# Mutating a nanobody against a CARD domain-containing protein

The target was a CARD domain-containing protein from Boreoeutheria, or possibly one domain of it.

Target sequence: MADKILKDRRRLFVSSVSPGTLSSLLDELLDKKVLNQEEMERVRCENATTMDKARALIDSIIRKGPQACQILIAFICAEDSFLAEKLELSGPPSGSQLNTDSEAAPLPAPGGGHHGRHSGQL

Starting nanobody, numbered sequentially rather than by an antibody scheme: QVQLQESGGGLVQAGGSLRLSCTTSGFTSSILILSWFRQAPGEEREFVGRIYPDDSSTRYADSVKGRFTISRDNAKNTFYLQMNSLKTEDTAVYYCAAFIITTLRLYWGQGTQVTVSS

Folding the sequences together gives this model.
């Protein structure tokens, strides 16, 4: 689920997020009340480097549970499409790919597909 | 299957208006965020604006704020980008993208070209 996705991508998120994207994520998370003011200030003010702020942010969201994790993933995709691609959160363009069962079908999916089933699907 | 299709692009004179459409199918009720991006030749793709379907709140890039408006029509599974007071700097391929809560992934349309002539 969303918490597992963030846990698996934590290292790459921390090393890849720009200061601008991080600032925008914090503002959006505060605006949508995923973080309160104290939590946002702790991330922003008690961490010196962008990487330390990113660690504090992603770990705080993971601790809040799967729903908060879903929202952070969504905000990453909304704020920074290149980061979303790097974190493997982007699907292929819809018009460039034929409809297939992207789930664990008998045929192997192309690389990078979505299929997290909902089995895990989650 | 999630599908997004942009339409409404074209050639327009500076100062004019154009409305883009993004028709969605598949997991339409599962869209958490619908975003518009644009990319001019030789430049990086840039955020234009987004709508949160649950509460209809919107957010825009500073370069388009006050000129562009995002709206939706649930009956037609369609989101719109109304572009007013167009400038030559708005010339780009415009993409819609949807973040789908059930798959936790961002899906893109194919893009539609907007050309603003002086």
């Amino acid at each position: 689920m969303a918490d597992k996705i963030l846990k698996d991508r934590r290292r790459l998120f921390v090393s890849s997020v720009s200061p601008g994207t991080l600032s925008s994520l914090l503002d959006e998370l505060l605006d949508k009340k995923v973080l309160n003011q104290e939590e946002m200030e702790r991330v922003r003010c008690e961490n010196a480097t962008t990487m330390d702020k990113a660690r504090a942010l992603i770990d705080s969201i993971i601790r809040k549970g799967p729903q908060a994790c879903q929202i952070l993933i969504a905000f990453i995709c909304a704020e920074d499409s290149f980061l979303a691609e790097k974190l493997e959160l982007s699907g292929p363009p819809s018009g460039s790919q034929l409809n297939t069962d992207s789930e664990a079908a008998p045929l192997p999916a192309p690389g990078g597909g979505h299929h997290g089933r909902h089995s895990g699907q989650l | 299957q999630v599908q997004l299709q942009e339409s409404g692009g074209g050639l327009v004179q500076a100062g004019g208006s154009l409305r883009l459409s993004c028709t969605t199918s598949g997991f339409t009720s599962s869209i958490l965020i619908l975003s518009w991006f644009r990319q001019a030749p030789g430049e990086e793709r840039e955020f234009v604006g987004r709508i949160y379907p649950d509460d209809s709140s919107t957010r825009y890039a500073d370069s388009v704020k006050g000129r562009f408006t995002i709206s939706r029509d649930n009956a037609k599974n369609t989101f719109y980008l109304q572009m007013n007071s167009l400038k030559t700097e708005d010339t780009a391929v415009y993409y819609c993208a949807a973040f789908i809560i059930t798959t936790l992934r961002l899906y893109w349309g194919q893009g539609t070209q907007v050309t603003v002539s002086s």

Every structure and every change in binding described here came from computation, not experiment.

## 1. Phe99→Met

Phe99, in the binder's CDR3 loop, rested against Ile73, Ala74 and Cys77 on a target helix. With methionine there, predicted binding was much weaker, and the starting design remained the incumbent. The mutant could not be placed reliably on the target. A flexible chain may cover this nonpolar patch less well than a broad, rigid ring.

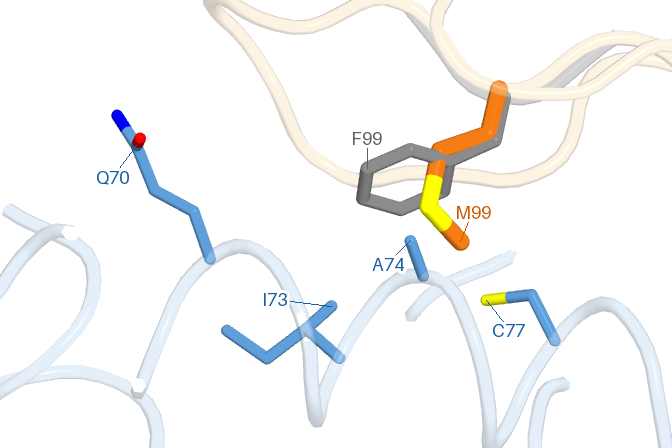
Phe99→Met laid onto the earlier pose near target Ile73, Ala74 and Cys77, with the old side chain gray, the new one orange and target residues blue. Throughout, dashed lines are the polar contacts of just the one model drawn; some don't hold up in repeat predictions, and the text doesn't count them.

## 2. Arg59→Tyr and Arg105→Glu

The binder's Arg59, in CDR2, formed salt bridges with target Glu28 and Glu79. Its Arg105, in CDR3, hydrogen-bonded to the target backbone at Glu88 and Ser90 and lay against Leu89. The pair was computed to be highly unfavorable and was dropped. No dependable pose emerged, but removing positive charges while adding a negative one probably suited these acidic surroundings poorly.

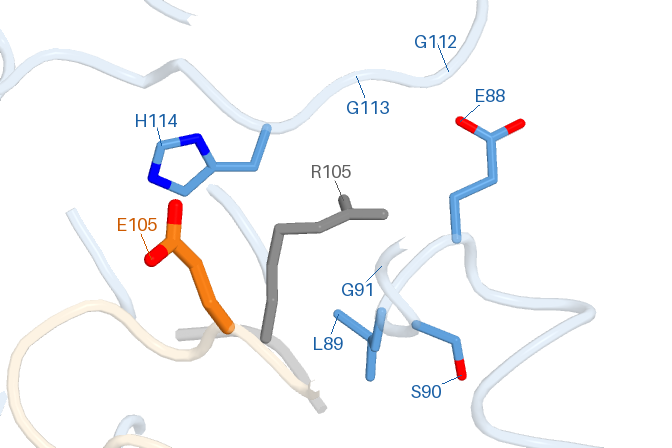
Arg105→Glu laid onto the earlier pose beside target Glu88, Leu89 and Ser90.

## 3. Tyr52→Arg

In CDR2, Tyr52 hydrogen-bonded to target Glu28 and leaned on Lys32 and Phe75. Predicted binding was essentially unchanged with arginine, so the incumbent stayed.

Arg52 formed salt bridges with target Glu28 and Asp31 but sat near the positive Lys32. The pose shifted, bringing binder Ser35 and Phe47 into contact, while the losses included binder Arg50's salt bridge to target Glu79. Gains and costs may have canceled.

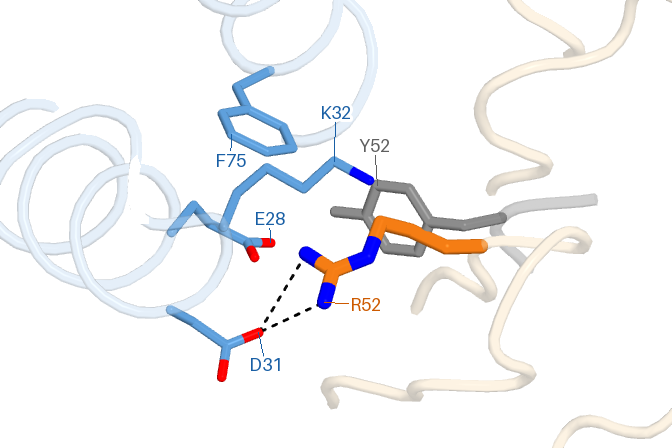
Tyr52→Arg among target Glu28, Asp31, Lys32 and Phe75.

## 4. Tyr52→Lys

The same tyrosine, touching target Glu28, Lys32 and Phe75, next became lysine. This mutant was a far poorer predicted binder and was discarded. It gave no trustworthy contacts to inspect. Positive charge alone seemed insufficient, perhaps because lysine lacks arginine's flat, hydrogen-bonding guanidinium group.

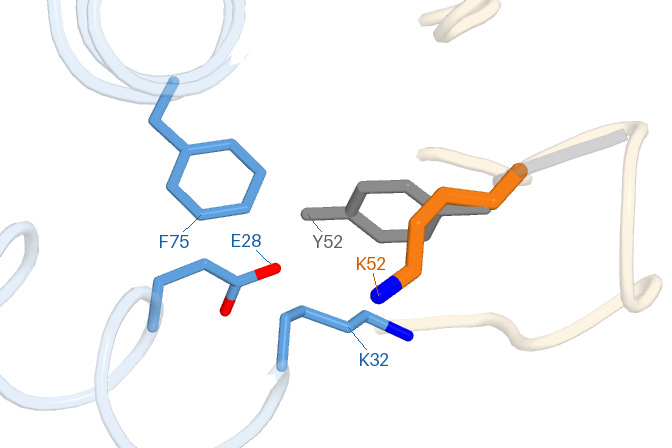
Tyr52→Lys laid onto the earlier pose near target Glu28, Lys32 and Phe75.

## 5. Ile101→Ser

Ile101 of CDR3 sat against target Gln70. Serine made predicted binding much stronger, and this mutant became the incumbent.

Ser101 only grazed Gln70, but in the shifted pose binder Leu32 reached that residue and binder Trp108 hydrogen-bonded to target Ser90. Trimming a branched, nonpolar side chain may have let the rest of the interface settle better.

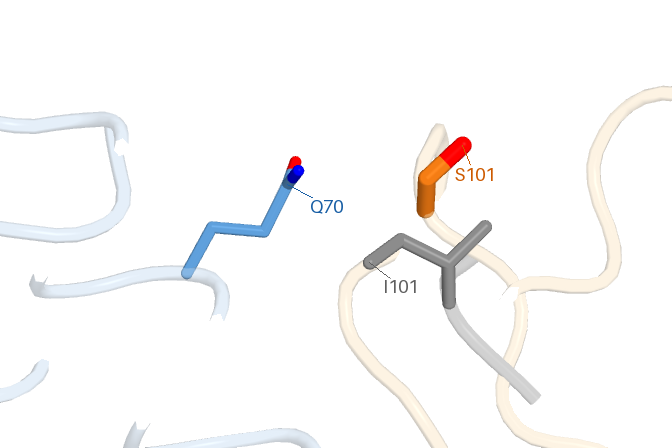
Ile101→Ser beside target Gln70.

## 6. Ser57→Trp and Arg59→Asn

In CDR2, Ser57 hydrogen-bonded to target Lys32, while Arg59 paired with target Glu28 and Glu79. The predicted effect of replacing both was strongly negative, and the incumbent held. The modelled complex was too uncertain to read. Lost charge pairing and tryptophan's bulk were both plausible causes.

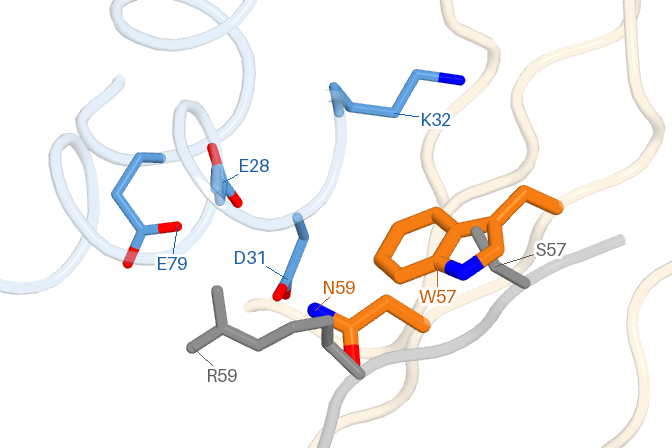
Ser57→Trp and Arg59→Asn near target Glu28, Asp31, Lys32 and Glu79.

## 7. Tyr52→Trp and Phe99→Ile

Binder Tyr52 met target Glu28, Lys32 and Phe75, and binder Phe99 covered target Ile73, Ala74 and Cys77. Predicted binding became far weaker, so neither mutation was kept. No convincing pose was found. The result echoed the loss of the Phe99 ring in mutant 1, although Trp52 could also have contributed.

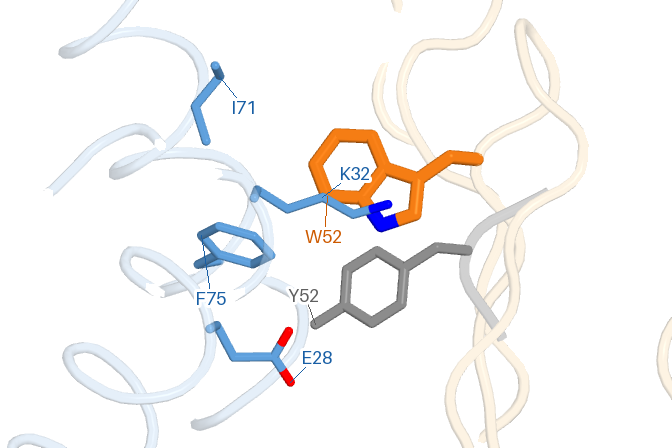
Tyr52→Trp near target Glu28, Lys32, Ile71 and Phe75.

## 8. Ser35→Gln and Tyr52→Arg

Ser35 of CDR1 lightly brushed target Ala78, and binder Tyr52 still engaged target Glu28, Lys32 and Phe75. The combination was computed to be very unfavorable and was set aside. Its placement was unresolved. Because Arg52 alone had been neutral, crowding by Gln35 seemed the likelier cause, though that earlier test preceded Ser101.

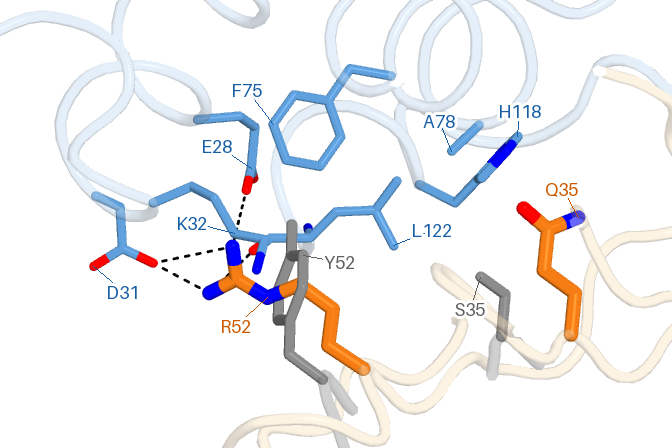
Ser35→Gln and Tyr52→Arg with target Glu28, Asp31, Lys32, Phe75 and Ala78.

## 9. Pro53→Thr and Arg105→Leu

Pro53 in CDR2 had no consistent target contact, and binder Arg105 hydrogen-bonded to the backbone of target Glu88. The double mutant was a better predicted binder and took over as incumbent.

Leu105 nestled against target Leu89 and Gly91, Thr53 found no steady partner, and the shifted pose cost binder Trp108 its bond to target Ser90. Nonpolar packing against this target loop was a likely benefit, but an indirect effect of freeing CDR2 from its proline could not be excluded.

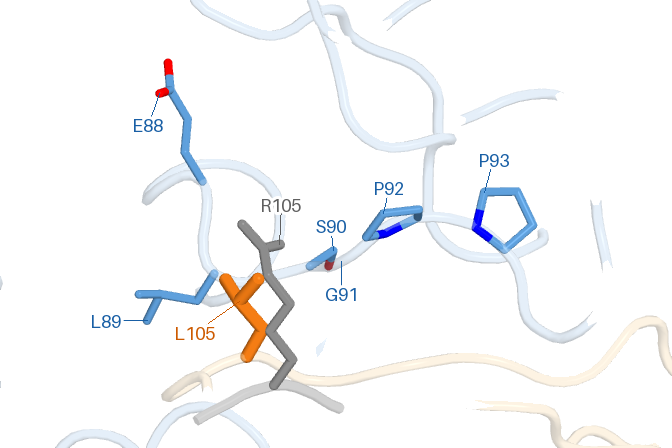
Arg105→Leu beside target Glu88, Leu89, Ser90 and Gly91.

## 10. Tyr52→Trp and Leu106→Phe

Binder Tyr52 contacted target Glu28, Lys32 and Phe75. Leu106, in CDR3, touched target Cys77 and made backbone-to-backbone hydrogen bonds with Leu89 and Gly91. Enlarging both had a large negative predicted effect, leaving the incumbent in place.

Phe106 preserved leucine's contacts, while Trp52 lay against target Lys32, Ile71 and Phe75 without bonding to Glu28. The pose moved, and binder Arg50 lost its hydrogen bond to the backbone of target Ala78. The added bulk may have disturbed the fit.

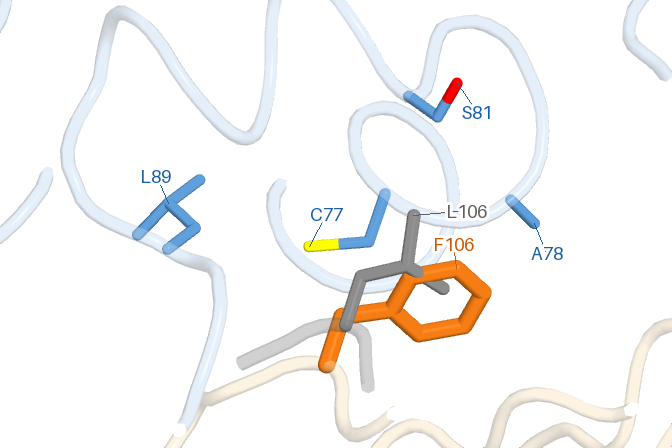
Leu106→Phe among target Cys77, Ala78, Ser81 and Leu89.

## 11. Tyr52→Leu and Leu106→Lys

The same binder positions changed again: Tyr52 beside target Glu28, Lys32 and Phe75, and Leu106 beside target Cys77, Leu89 and Gly91. Predicted binding was much weaker, and the mutant was not retained. It had no reliable pose. Burying lysine's charge at a site that had held leucine could have been costly, but the mutations were not separated.

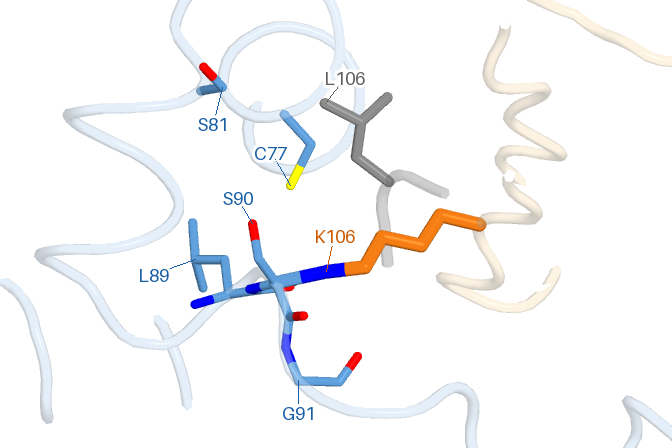
Leu106→Lys near target Cys77, Ser81, Leu89 and Gly91.

## 12. Arg50→Ile and Ser101→Leu

Arg50 in CDR2 formed salt bridges with target Glu28 and Glu79, and both touched Ala78 and bonded to its backbone. Binder Ser101 skimmed target Gln70. The mutant was a far poorer predicted binder than the incumbent and was dropped.

Ile50 kept only the packing against Ala78, Leu101 hardly reached Gln70, and binder Leu32 left Gln70 as the pose shifted. The lost salt bridges, the return of bulk at position 101, or both probably mattered.

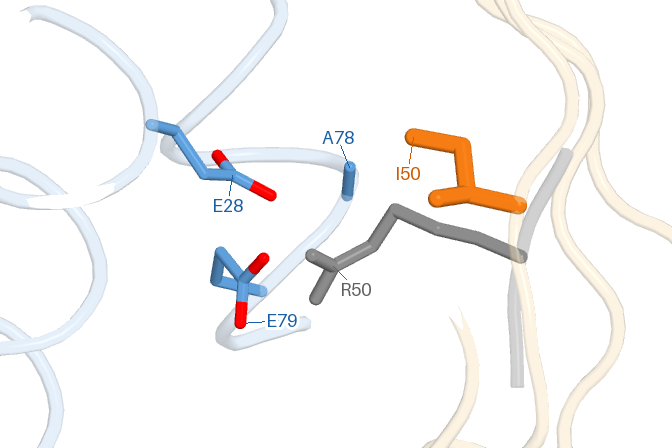
Arg50→Ile with target Glu28, Ala78 and Glu79.

## 13. Tyr52→His and Phe99→Met

Binder Tyr52 adjoined target Glu28, Lys32 and Phe75, while binder Phe99 lay over target Ile73, Ala74 and Cys77. These replacements were computed to be strongly unfavorable, and the incumbent stood. The binding geometry was undetermined. Met99 alone had done similar harm in the starting design, so it may have sufficed here.

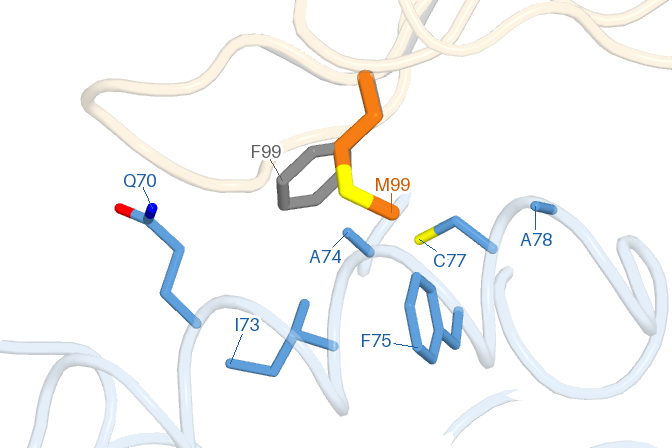
Phe99→Met laid onto the earlier pose near target Ile73, Ala74 and Cys77.

## 14. Arg50→His and Ser57→Tyr

Binder Arg50 engaged target Glu28, Ala78 and Glu79, and binder Ser57 hydrogen-bonded to target Lys32. Predicted binding was weaker, so neither mutation was carried forward.

His50 hydrogen-bonded to Glu28 and touched Ala78, while Tyr57 bonded to target Asp31 and rested against it and Lys32. Binder Ser35 and Phe37 gained contacts, but Tyr52 lost its hold on target Glu28. The new contacts apparently did not repay the loss of arginine's salt bridges.

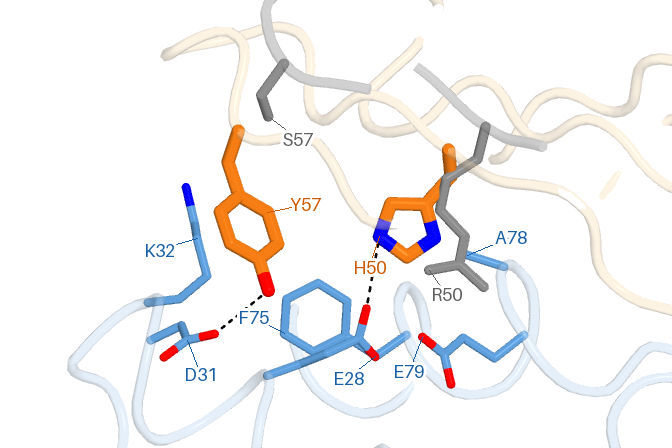
Arg50→His and Ser57→Tyr near target Glu28, Asp31, Lys32, Ala78 and Glu79.

## 15. Leu32→Asn and Leu106→Thr

Leu32 of CDR1 lay against target Gln70, and binder Leu106 met target Cys77 while pairing its backbone with Leu89 and Gly91. The predicted effect was sharply negative, and the incumbent was kept.

Asn32 had no stable partner, and Thr106 made only glancing contacts, without the backbone bonds. The altered pose also broke binder Arg45's salt bridge to target Glu85. A short, polar residue at 106 may have failed to seat CDR3, though Asn32 could have shared the blame.

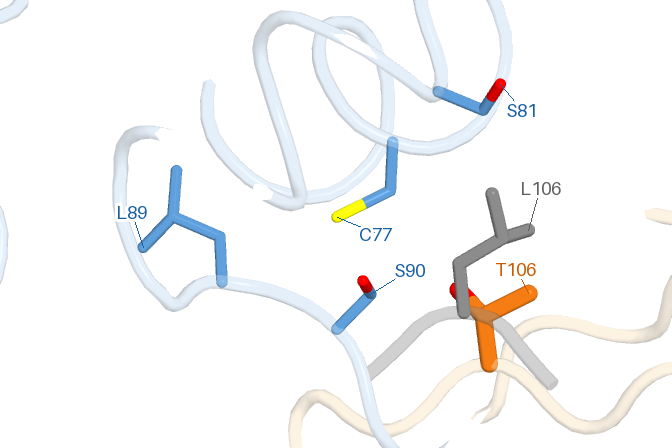
Leu106→Thr near target Cys77, Ser81, Leu89 and Ser90.

## 16. Leu32→Glu and Tyr52→Leu

Binder Leu32 touched target Gln70, while binder Tyr52 bonded to target Glu28 and also met Lys32 and Phe75. Together the mutations were computed to be favorable, making this mutant the incumbent.

Glu32 hydrogen-bonded to Gln70, and Leu52 retained only Phe75. As the pose shifted, binder Ser35 and Phe47 replaced Arg50 at target Ala78, and binder Asp55 lost its salt bridge to target Lys32. A polar partner for Gln70 and a compact one for Phe75 may both have helped. Leu52's acceptance here also pointed toward Lys106 as the problem in mutant 11.

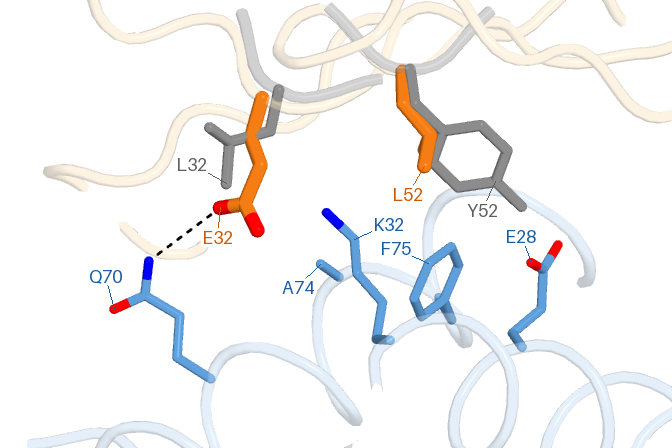
Leu32→Glu and Tyr52→Leu with target Glu28, Lys32, Gln70 and Phe75.

## 17. Leu105→Pro

Binder Leu105 rested on target Leu89 and Gly91. With proline, predicted binding was far weaker, and the incumbent remained.

Pro105 made no lasting contact. In the shifted pose, binder Glu32 lost its bond to target Gln70, and binder Phe99 parted from target Ile73. Proline probably both removed useful packing and constrained the backbone beside Leu106.

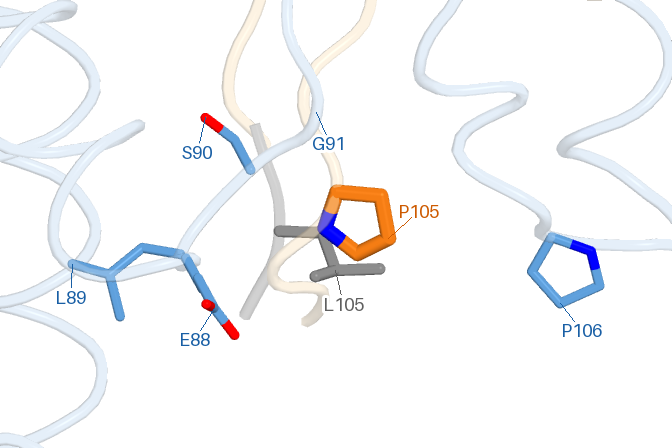
Leu105→Pro beside target Glu88, Leu89, Ser90 and Gly91.

## What this target wants from a binder

Mutant 16 was the best design, carrying Leu32→Glu, Tyr52→Leu, Pro53→Thr, Ile101→Ser and Arg105→Leu. It was a far better predicted binder than the start, with a confidently modelled interface.

Final sequence: QVQLQESGGGLVQAGGSLRLSCTTSGFTSSIEILSWFRQAPGEEREFVGRILTDDSSTRYADSVKGRFTISRDNAKNTFYLQMNSLKTEDTAVYYCAAFISTTLLLYWGQGTQVTVSS

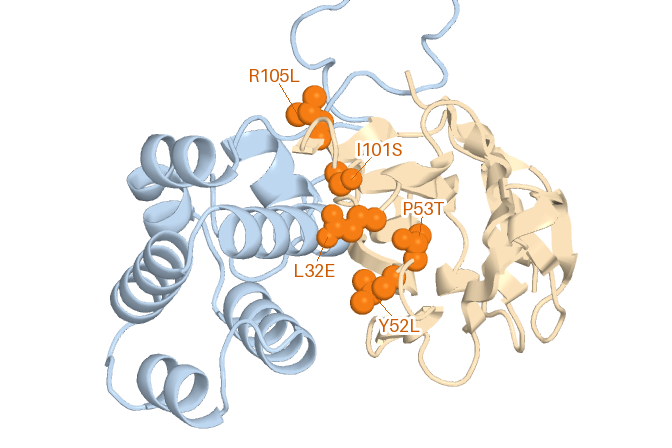
The whole final complex, with the target pale blue, the binder pale orange and side chains that differ from the start as orange spheres.

In CDR3, the predictions favored nonpolar side chains of particular shapes: Phe99 over target Ile73, Ala74 and Cys77, Leu105 against target Leu89 and Gly91, and Leu106 on target Cys77 with its backbone bonded to the adjoining loop. Binder Ile33, Arg45 and Leu104 also supported the interface but were never varied.

In CDR2, they favored keeping Arg50 and Arg59 opposite the target's acidic Glu28, Asp31 and Glu79. Binder position 52 depended on context, with leucine against target Phe75 favored in combination with binder Glu32. Near target Gln70, the preferred design had a small Ser101 and a hydrogen-bonding Glu32.

The predictions argued against methionine at binder position 99, lysine at 52, isoleucine at 101 and proline at 105. They also disfavored replacing Arg50, Arg59 or Leu106 and enlarging Ser35 or Ser57, although that evidence came only from paired mutations.